# Substitutions in an antibody Fv against ferrous iron transport protein A

Target, ferrous iron transport protein A from a Lentisphaerota bacterium: MEKVLTGSEMTLADLPIGMKAVIVGMTDAMRGRKKFADAGMVAGTELAMEGHAPFGSLLRVRVMDSSLTLHKNDGANILVKAY

Starting Fv: VH: EVKLEESGGGLVQPGGSMKLSCAASGFDLSVTFMDWVRQSPEKGLEWVAEIRSKSNNFATNYAESVKGRFTISRDDSRSVVYLQMNNLKPEDTGIYYCTGSGLYYWGQGTTLTVSS VL: DIVLTQSPASLAVSLGQRATISCRASESVTDKYVNDLNWFQQKAGQPPKFLIYAASNLVSGVPARFSGSGSGTDFSLIIHPVEEDDTAVYFCQQPDKYPLTFGGGTKLEIK

Numbering runs sequentially along each chain. In the starting model, the heavy chain covers target Met10, Ala13, Asp14 and Pro16, along with helical Lys72 and Ala76. The light chain meets the target's Thr6 to Ser8 loop and a strand surface running from Met19 to Val24 and Lys81 to Tyr83.

All structures and outcomes here come from computation, not measurement. Each candidate is built on and compared with the incumbent, the best design so far.

## Light-chain D96L

D96L is predicted to make the Fv bind better. Asp96 in CDR-L3 forms a salt bridge with target Lys81, whereas leucine only grazes that lysine and the Thr6 to Ser8 loop. Light-chain Asp31 and Asp36 already pair with Lys81, so another carboxylate may cost more to desolvate than it returns. The heavy chain also gains contacts with target Asp14 and Lys72. This candidate becomes the incumbent.

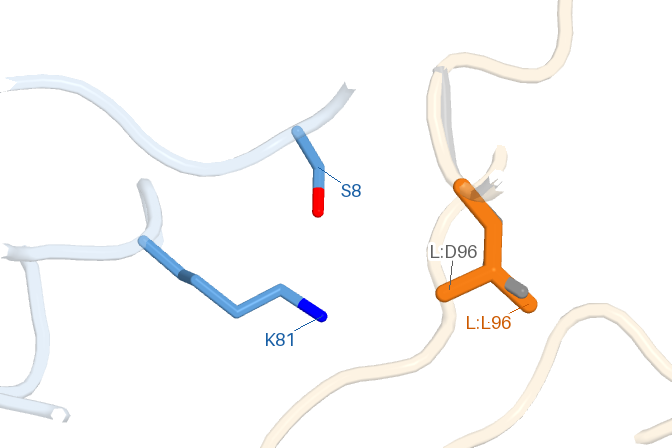
Light-chain D96L beside target Ser8 and Lys81, with the old side chain gray, the new one orange and target residues blue. In every panel, a dashed line is a polar contact in that particular model; the text follows the consensus of the predictions, so the two can differ.

## Heavy-chain R52Q + light-chain N57Y

Predicted affinity falls sharply with this pair. In the incumbent, heavy-chain Arg52 rests on target Leu5 and hydrogen-bonds to the backbone of Thr6 and Glu9, while light-chain Asn57 bonds to the Tyr83 backbone. Glutamine is shorter than arginine and tyrosine bulkier than asparagine, so both attachments may suffer. No reliable pose emerges, and the pair is dropped.

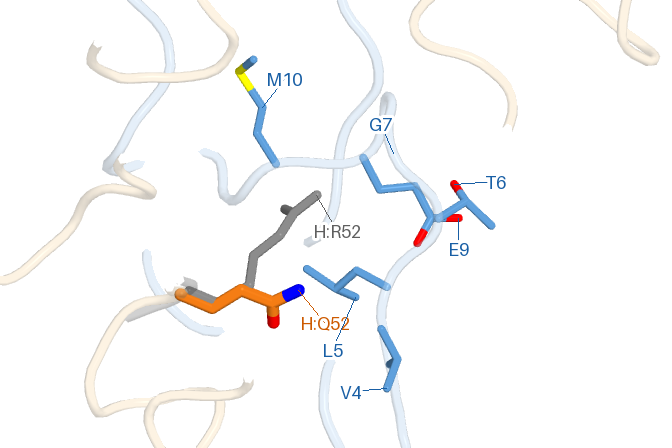
Heavy-chain R52Q, overlaid on the earlier pose, near target Leu5, Thr6 and Glu9.

## Heavy-chain S101H + light-chain N57G + P95R

The predicted binding call is much weaker, and the incumbent stays. Heavy-chain Ser101 hydrogen-bonds to target Asp14, light-chain Asn57 to the Tyr83 backbone, and light-chain Pro95 lies against Ser8 with a backbone-to-backbone bond. Histidine and arginine may crowd these close approaches, and glycine removes a side chain altogether. The candidate cannot be placed confidently, so these explanations remain guesses.

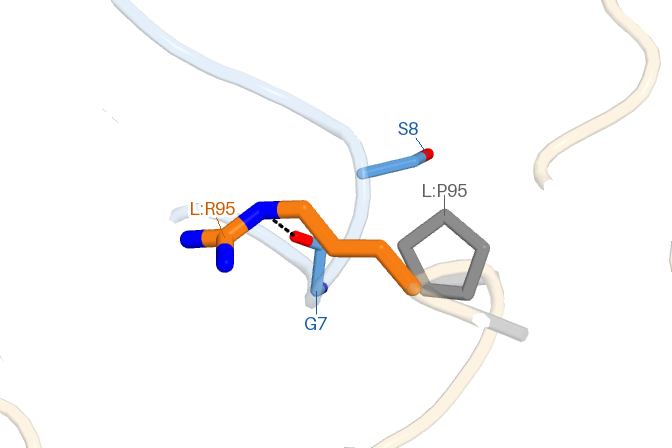
Light-chain P95R beside target Gly7 and Ser8.

## Heavy-chain F33Y + light-chain V34A

Consider this pair, which is expected to improve binding. Heavy-chain Tyr33 repeats the phenylalanine's packing on target Met10 and Asp14 and its backbone bond to Asp14. Light-chain Ala34 keeps valine's contact with target Tyr83 but leaves Lys81, which light-chain Tyr33 now touches. Light-chain Tyr53 trades packing on Tyr83 for Lys20. The smaller alanine may let its neighbors settle, though neither substitution is tested alone. Both carry forward.

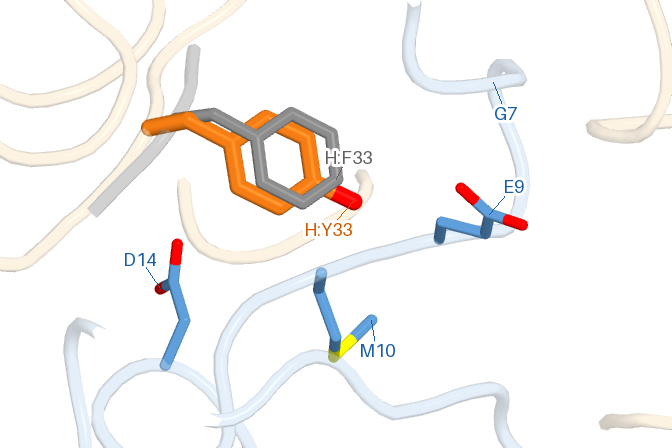
Heavy-chain F33Y with target Gly7, Glu9, Met10 and Asp14.

## Heavy-chain S101I + Y104S + light-chain P95M

Computed against the incumbent, this candidate is strongly negative for binding and is discarded. Isoleucine lacks the hydroxyl that heavy-chain Ser101 can offer target Asp14, and serine cannot cover Pro16 and Met19 as Tyr104 does. Methionine removes the light-chain proline that may shape the backbone bonds to target Gly7 and Ser8. With no dependable pose, the losses cannot be separated.

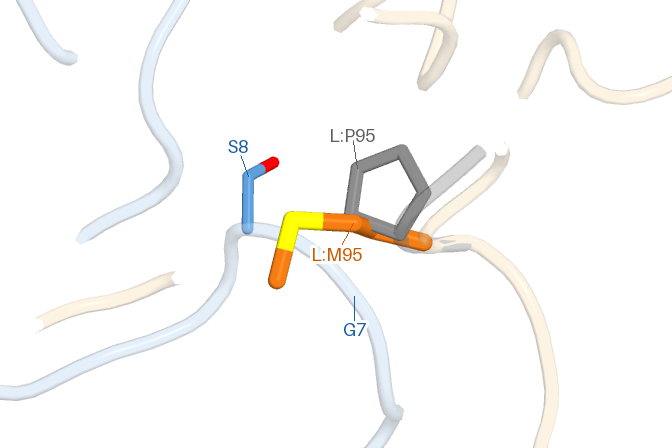
Light-chain P95M beside target Gly7 and Ser8.

## Heavy-chain V31L + light-chain D36R + Y53L

With these substitutions, the Fv is predicted to bind far less readily. Heavy-chain Leu31 keeps valine's contact with target Ala13 and adds Thr11 and Lys72. Light-chain Arg36 bonds to the Ala82 backbone but replaces a salt bridge to Lys81 with a like charge. Leu53 still covers target Met19 and Ala82, yet loses tyrosine's packing and hydrogen bond at Lys20. Charge repulsion is a plausible contributor, though it is not isolated. The incumbent stands.

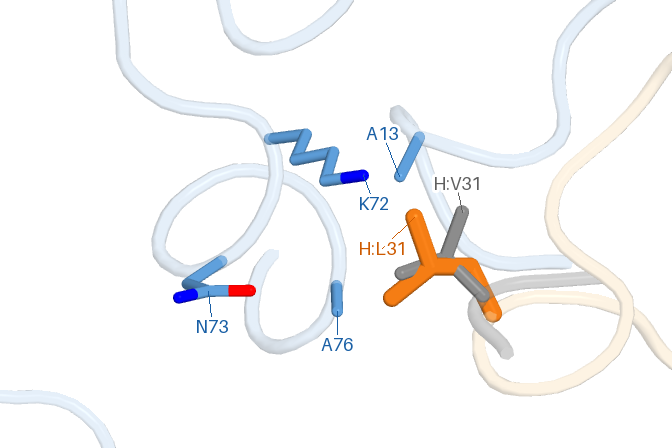
Heavy-chain V31L among target Ala13, Lys72, Asn73 and Ala76.

## Light-chain Y33E + Y53F

This pair makes the Fv bind much worse in the prediction and is not kept. Tyr33 lies across target Val22, Val24 and Lys81, a largely nonpolar surface that probably suits glutamate poorly. Phe53 retains the ring that covers Met19, Lys20 and Ala82, but has no hydroxyl to offer the Lys20 backbone. The pose is too uncertain to reveal new contacts.

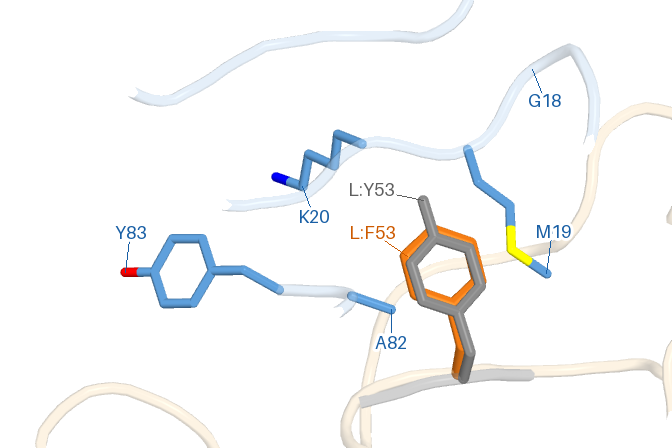
Light-chain Y53F, overlaid on the earlier pose, near target Met19, Lys20, Ala82 and Tyr83.

## Heavy-chain D28Y + light-chain Y53Q

Modelled affinity drops steeply relative to the incumbent, which is retained. Tyrosine removes the charge behind heavy-chain Asp28's salt bridge to target Lys72, and glutamine removes the light-chain ring over Met19 and Ala82. Either could matter, and no trustworthy pose is available to distinguish them.

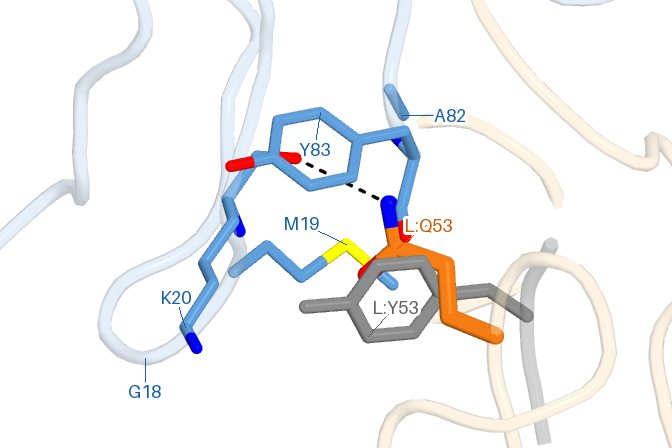
Light-chain Y53Q near target Met19, Lys20, Ala82 and Tyr83.

## Light-chain D31L + P95F

Here the computed call is greatly weakened binding, without a settled pose. Leucine cannot maintain Asp31's salt bridge to target Lys81, and phenylalanine adds bulk where Pro95 meets Gly7 and Ser8. Like the earlier replacements of Pro95, this one has company, so proline's importance is only suggested. Neither substitution is adopted.

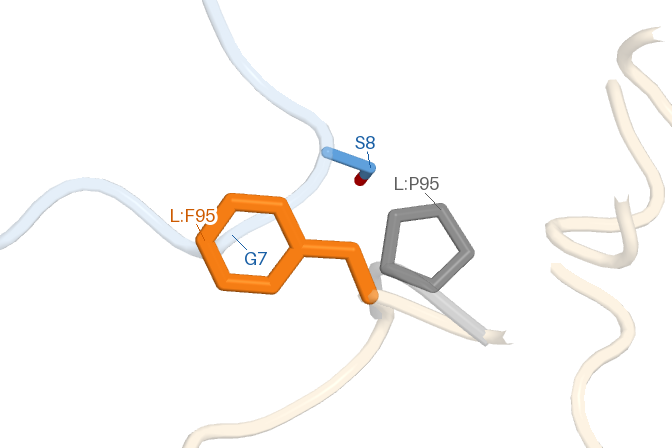
Light-chain P95F, overlaid on the earlier pose, beside target Gly7 and Ser8.

## Heavy-chain T32S + Y33R + R52Q

This combination tends to improve binding in the model. Ser32 hydrogen-bonds to target Asp14, which threonine only packs against. Arg33 gives up tyrosine's packing on Met10 and Asp14, keeps the backbone bond to Asp14, and hydrogen-bonds to the backbone of Thr6, Gly7 and Glu9. Gln52 releases Thr6 and Glu9 and bonds to the Leu5 backbone. Nearby, heavy-chain Asn56, Asn57 and Ala59 gain contacts with target Lys3, Glu2 and Val4, respectively.

Arginine's guanidinium is well suited to exposed loop carbonyls, and Arg33 appears to inherit that job from Arg52. This could explain why R52Q fares differently here than alongside light-chain N57Y, although no single substitution can take the credit. All three enter the incumbent.

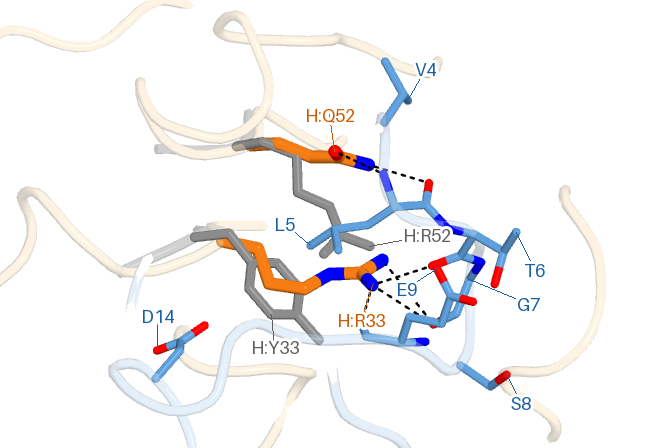
Heavy-chain Y33R and R52Q beside target Val4 to Glu9 and Asp14.

## Heavy-chain Y104M + light-chain Y53W + S60Q

The computed outcome is essentially flat for binding, so the incumbent is unchanged. Heavy-chain Met104 keeps target Pro16 but loses Met19. Light-chain Trp53 covers Met19 and Ala82 and gains Tyr83, while giving up the packing and hydrogen bond at Lys20. Gln60, like serine, only brushes the target near Ile17. The Lys20 bond therefore seems dispensable here, perhaps because a large ring compensates.

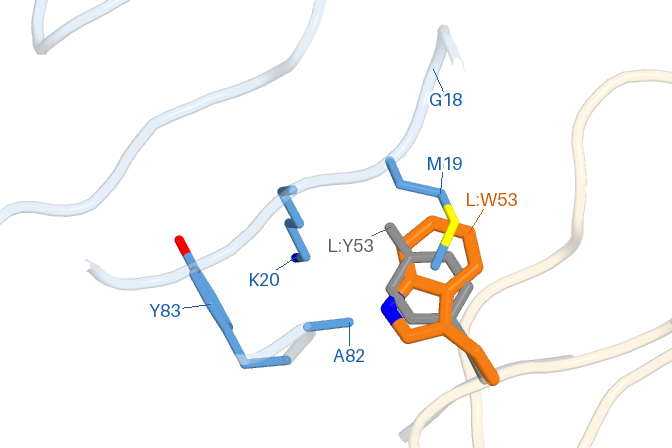
Light-chain Y53W near target Met19, Lys20, Ala82 and Tyr83.

## Heavy-chain V31T

With V31T, the Fv is expected to bind much as before. Threonine has nearly valine's shape and packs on the same target residues, Ala13 and Lys72, with no new hydrogen bond. Heavy-chain Asn57 loses its bond to target Glu2 at no evident cost. Val31 stays.

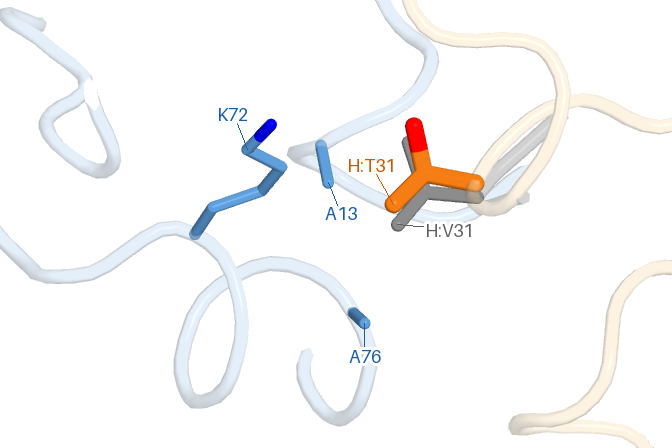
Heavy-chain V31T with target Ala13, Lys72 and Ala76.

## Light-chain Y53H

Y53H is predicted to make the Fv bind worse. At this framework position, histidine keeps target Met19 but leaves Lys20 and Ala82, instead packing on Tyr83 and bonding to its backbone. Light-chain Ala34 also loses Tyr83. Since tryptophan is tolerated without the Lys20 bond, the smaller, more polar ring's poorer coverage is the likelier cause. Tyr53 is retained.

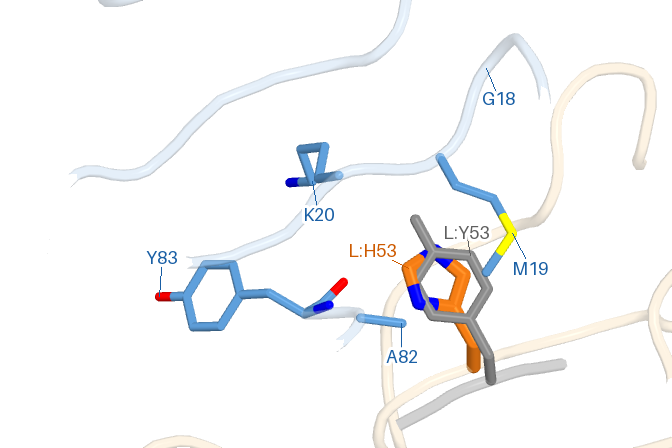
Light-chain Y53H near target Met19, Lys20, Ala82 and Tyr83.

## Heavy-chain N57S

Predicted affinity roughly matches the incumbent's. Serine both packs on and hydrogen-bonds to target Glu2, as asparagine does, so either small polar side chain seems adequate at this CDR-H2 position. The substitution is not carried forward.

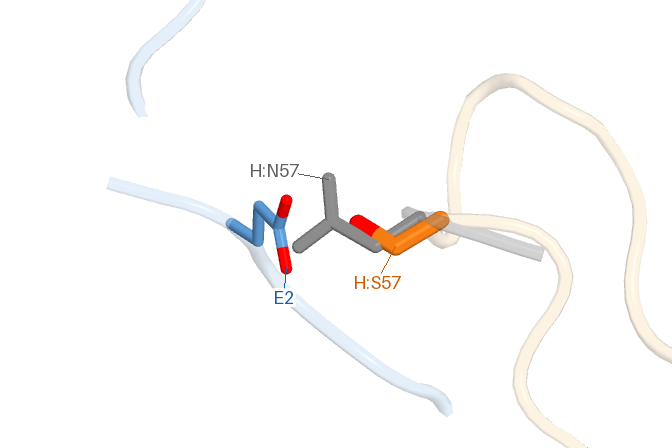
Heavy-chain N57S beside target Glu2.

## Light-chain D36Y

The modelled call is weaker binding. Tyr36 packs on target Ser8 and Lys81 and hydrogen-bonds to the lysine, but the aspartate's salt bridge is gone, and light-chain Tyr53 loses its packing on Lys20. Together with the D36R candidate, this suggests that negative charge matters more here than added contact. Asp36 stays.

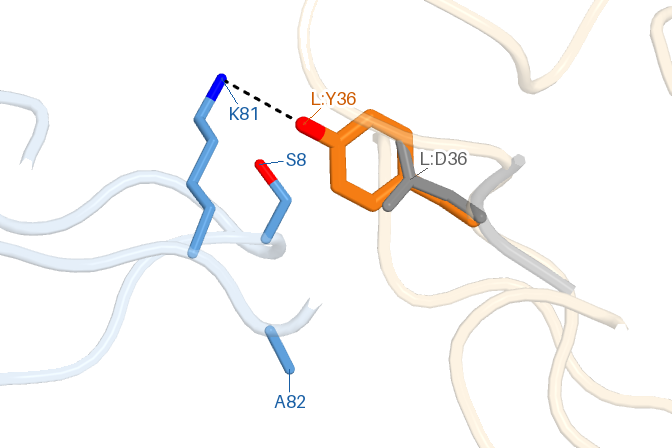
Light-chain D36Y with target Ser8, Lys81 and Ala82.

## Heavy-chain S32K

S32K is expected to leave binding about the same. Lysine replaces serine's hydrogen bond to target Asp14 with packing and a salt bridge, and heavy-chain Ser101 gains a bond to the Asp14 backbone. The contacts do not explain why these additions bring no gain. The incumbent keeps Ser32.

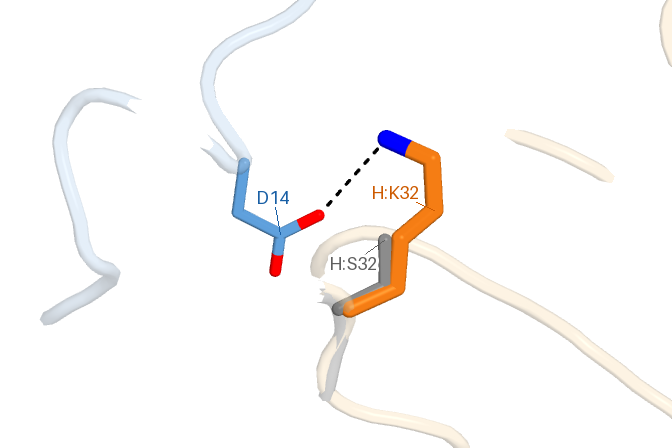
Heavy-chain S32K beside target Asp14.

## The final design

The best design is the incumbent formed by heavy-chain T32S + Y33R + R52Q. Relative to the start, it carries heavy-chain T32S + F33R + R52Q and light-chain V34A + D96L. It is predicted to bind far better than the starting Fv, with a confidently modelled interface.

Final Fv: VH: EVKLEESGGGLVQPGGSMKLSCAASGFDLSVSRMDWVRQSPEKGLEWVAEIQSKSNNFATNYAESVKGRFTISRDDSRSVVYLQMNNLKPEDTGIYYCTGSGLYYWGQGTTLTVSS VL: DIVLTQSPASLAVSLGQRATISCRASESVTDKYANDLNWFQQKAGQPPKFLIYAASNLVSGVPARFSGSGSGTDFSLIIHPVEEDDTAVYFCQQPLKYPLTFGGGTKLEIK

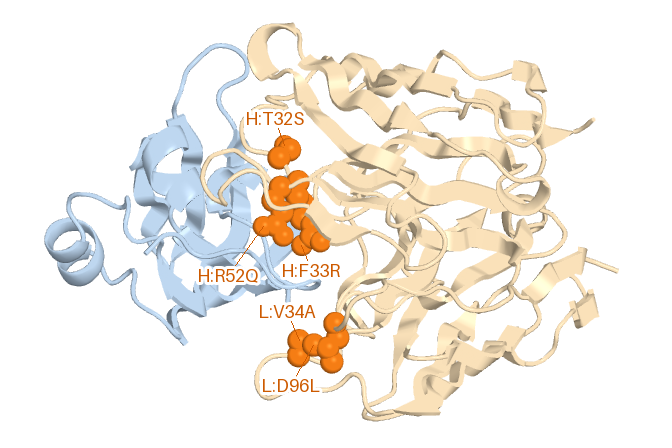
The final complex, with the target pale blue, the binder pale orange and side chains that differ from the start as orange spheres.

## What this target wants from a binder

The predictions favor hydrogen-bond donors along the target's N-terminal loop, supplied by heavy-chain Arg33 and Gln52 together, and polar partners for target Asp14 at heavy-chain positions 32 and 101. At target Lys81, they favor keeping light-chain Asp31 and Asp36, with leucine preferred over a further aspartate at position 96. Neutralizing or reversing the charge at position 36 is best avoided.

On the strand surface, the models favor a large aromatic at light-chain position 53 over target Met19 and Ala82: tyrosine serves, tryptophan appears tolerated, and histidine falls short. Light-chain Tyr33 over target Val22 and Val24, Asn57 at Tyr83, Pro95 against Ser8, and heavy-chain Asp28 at Lys72 also look worth keeping, though the evidence comes only from combined substitutions. Heavy-chain positions 31 and 57 accept conservative changes, and an added salt bridge or extra packing does not by itself improve predicted binding.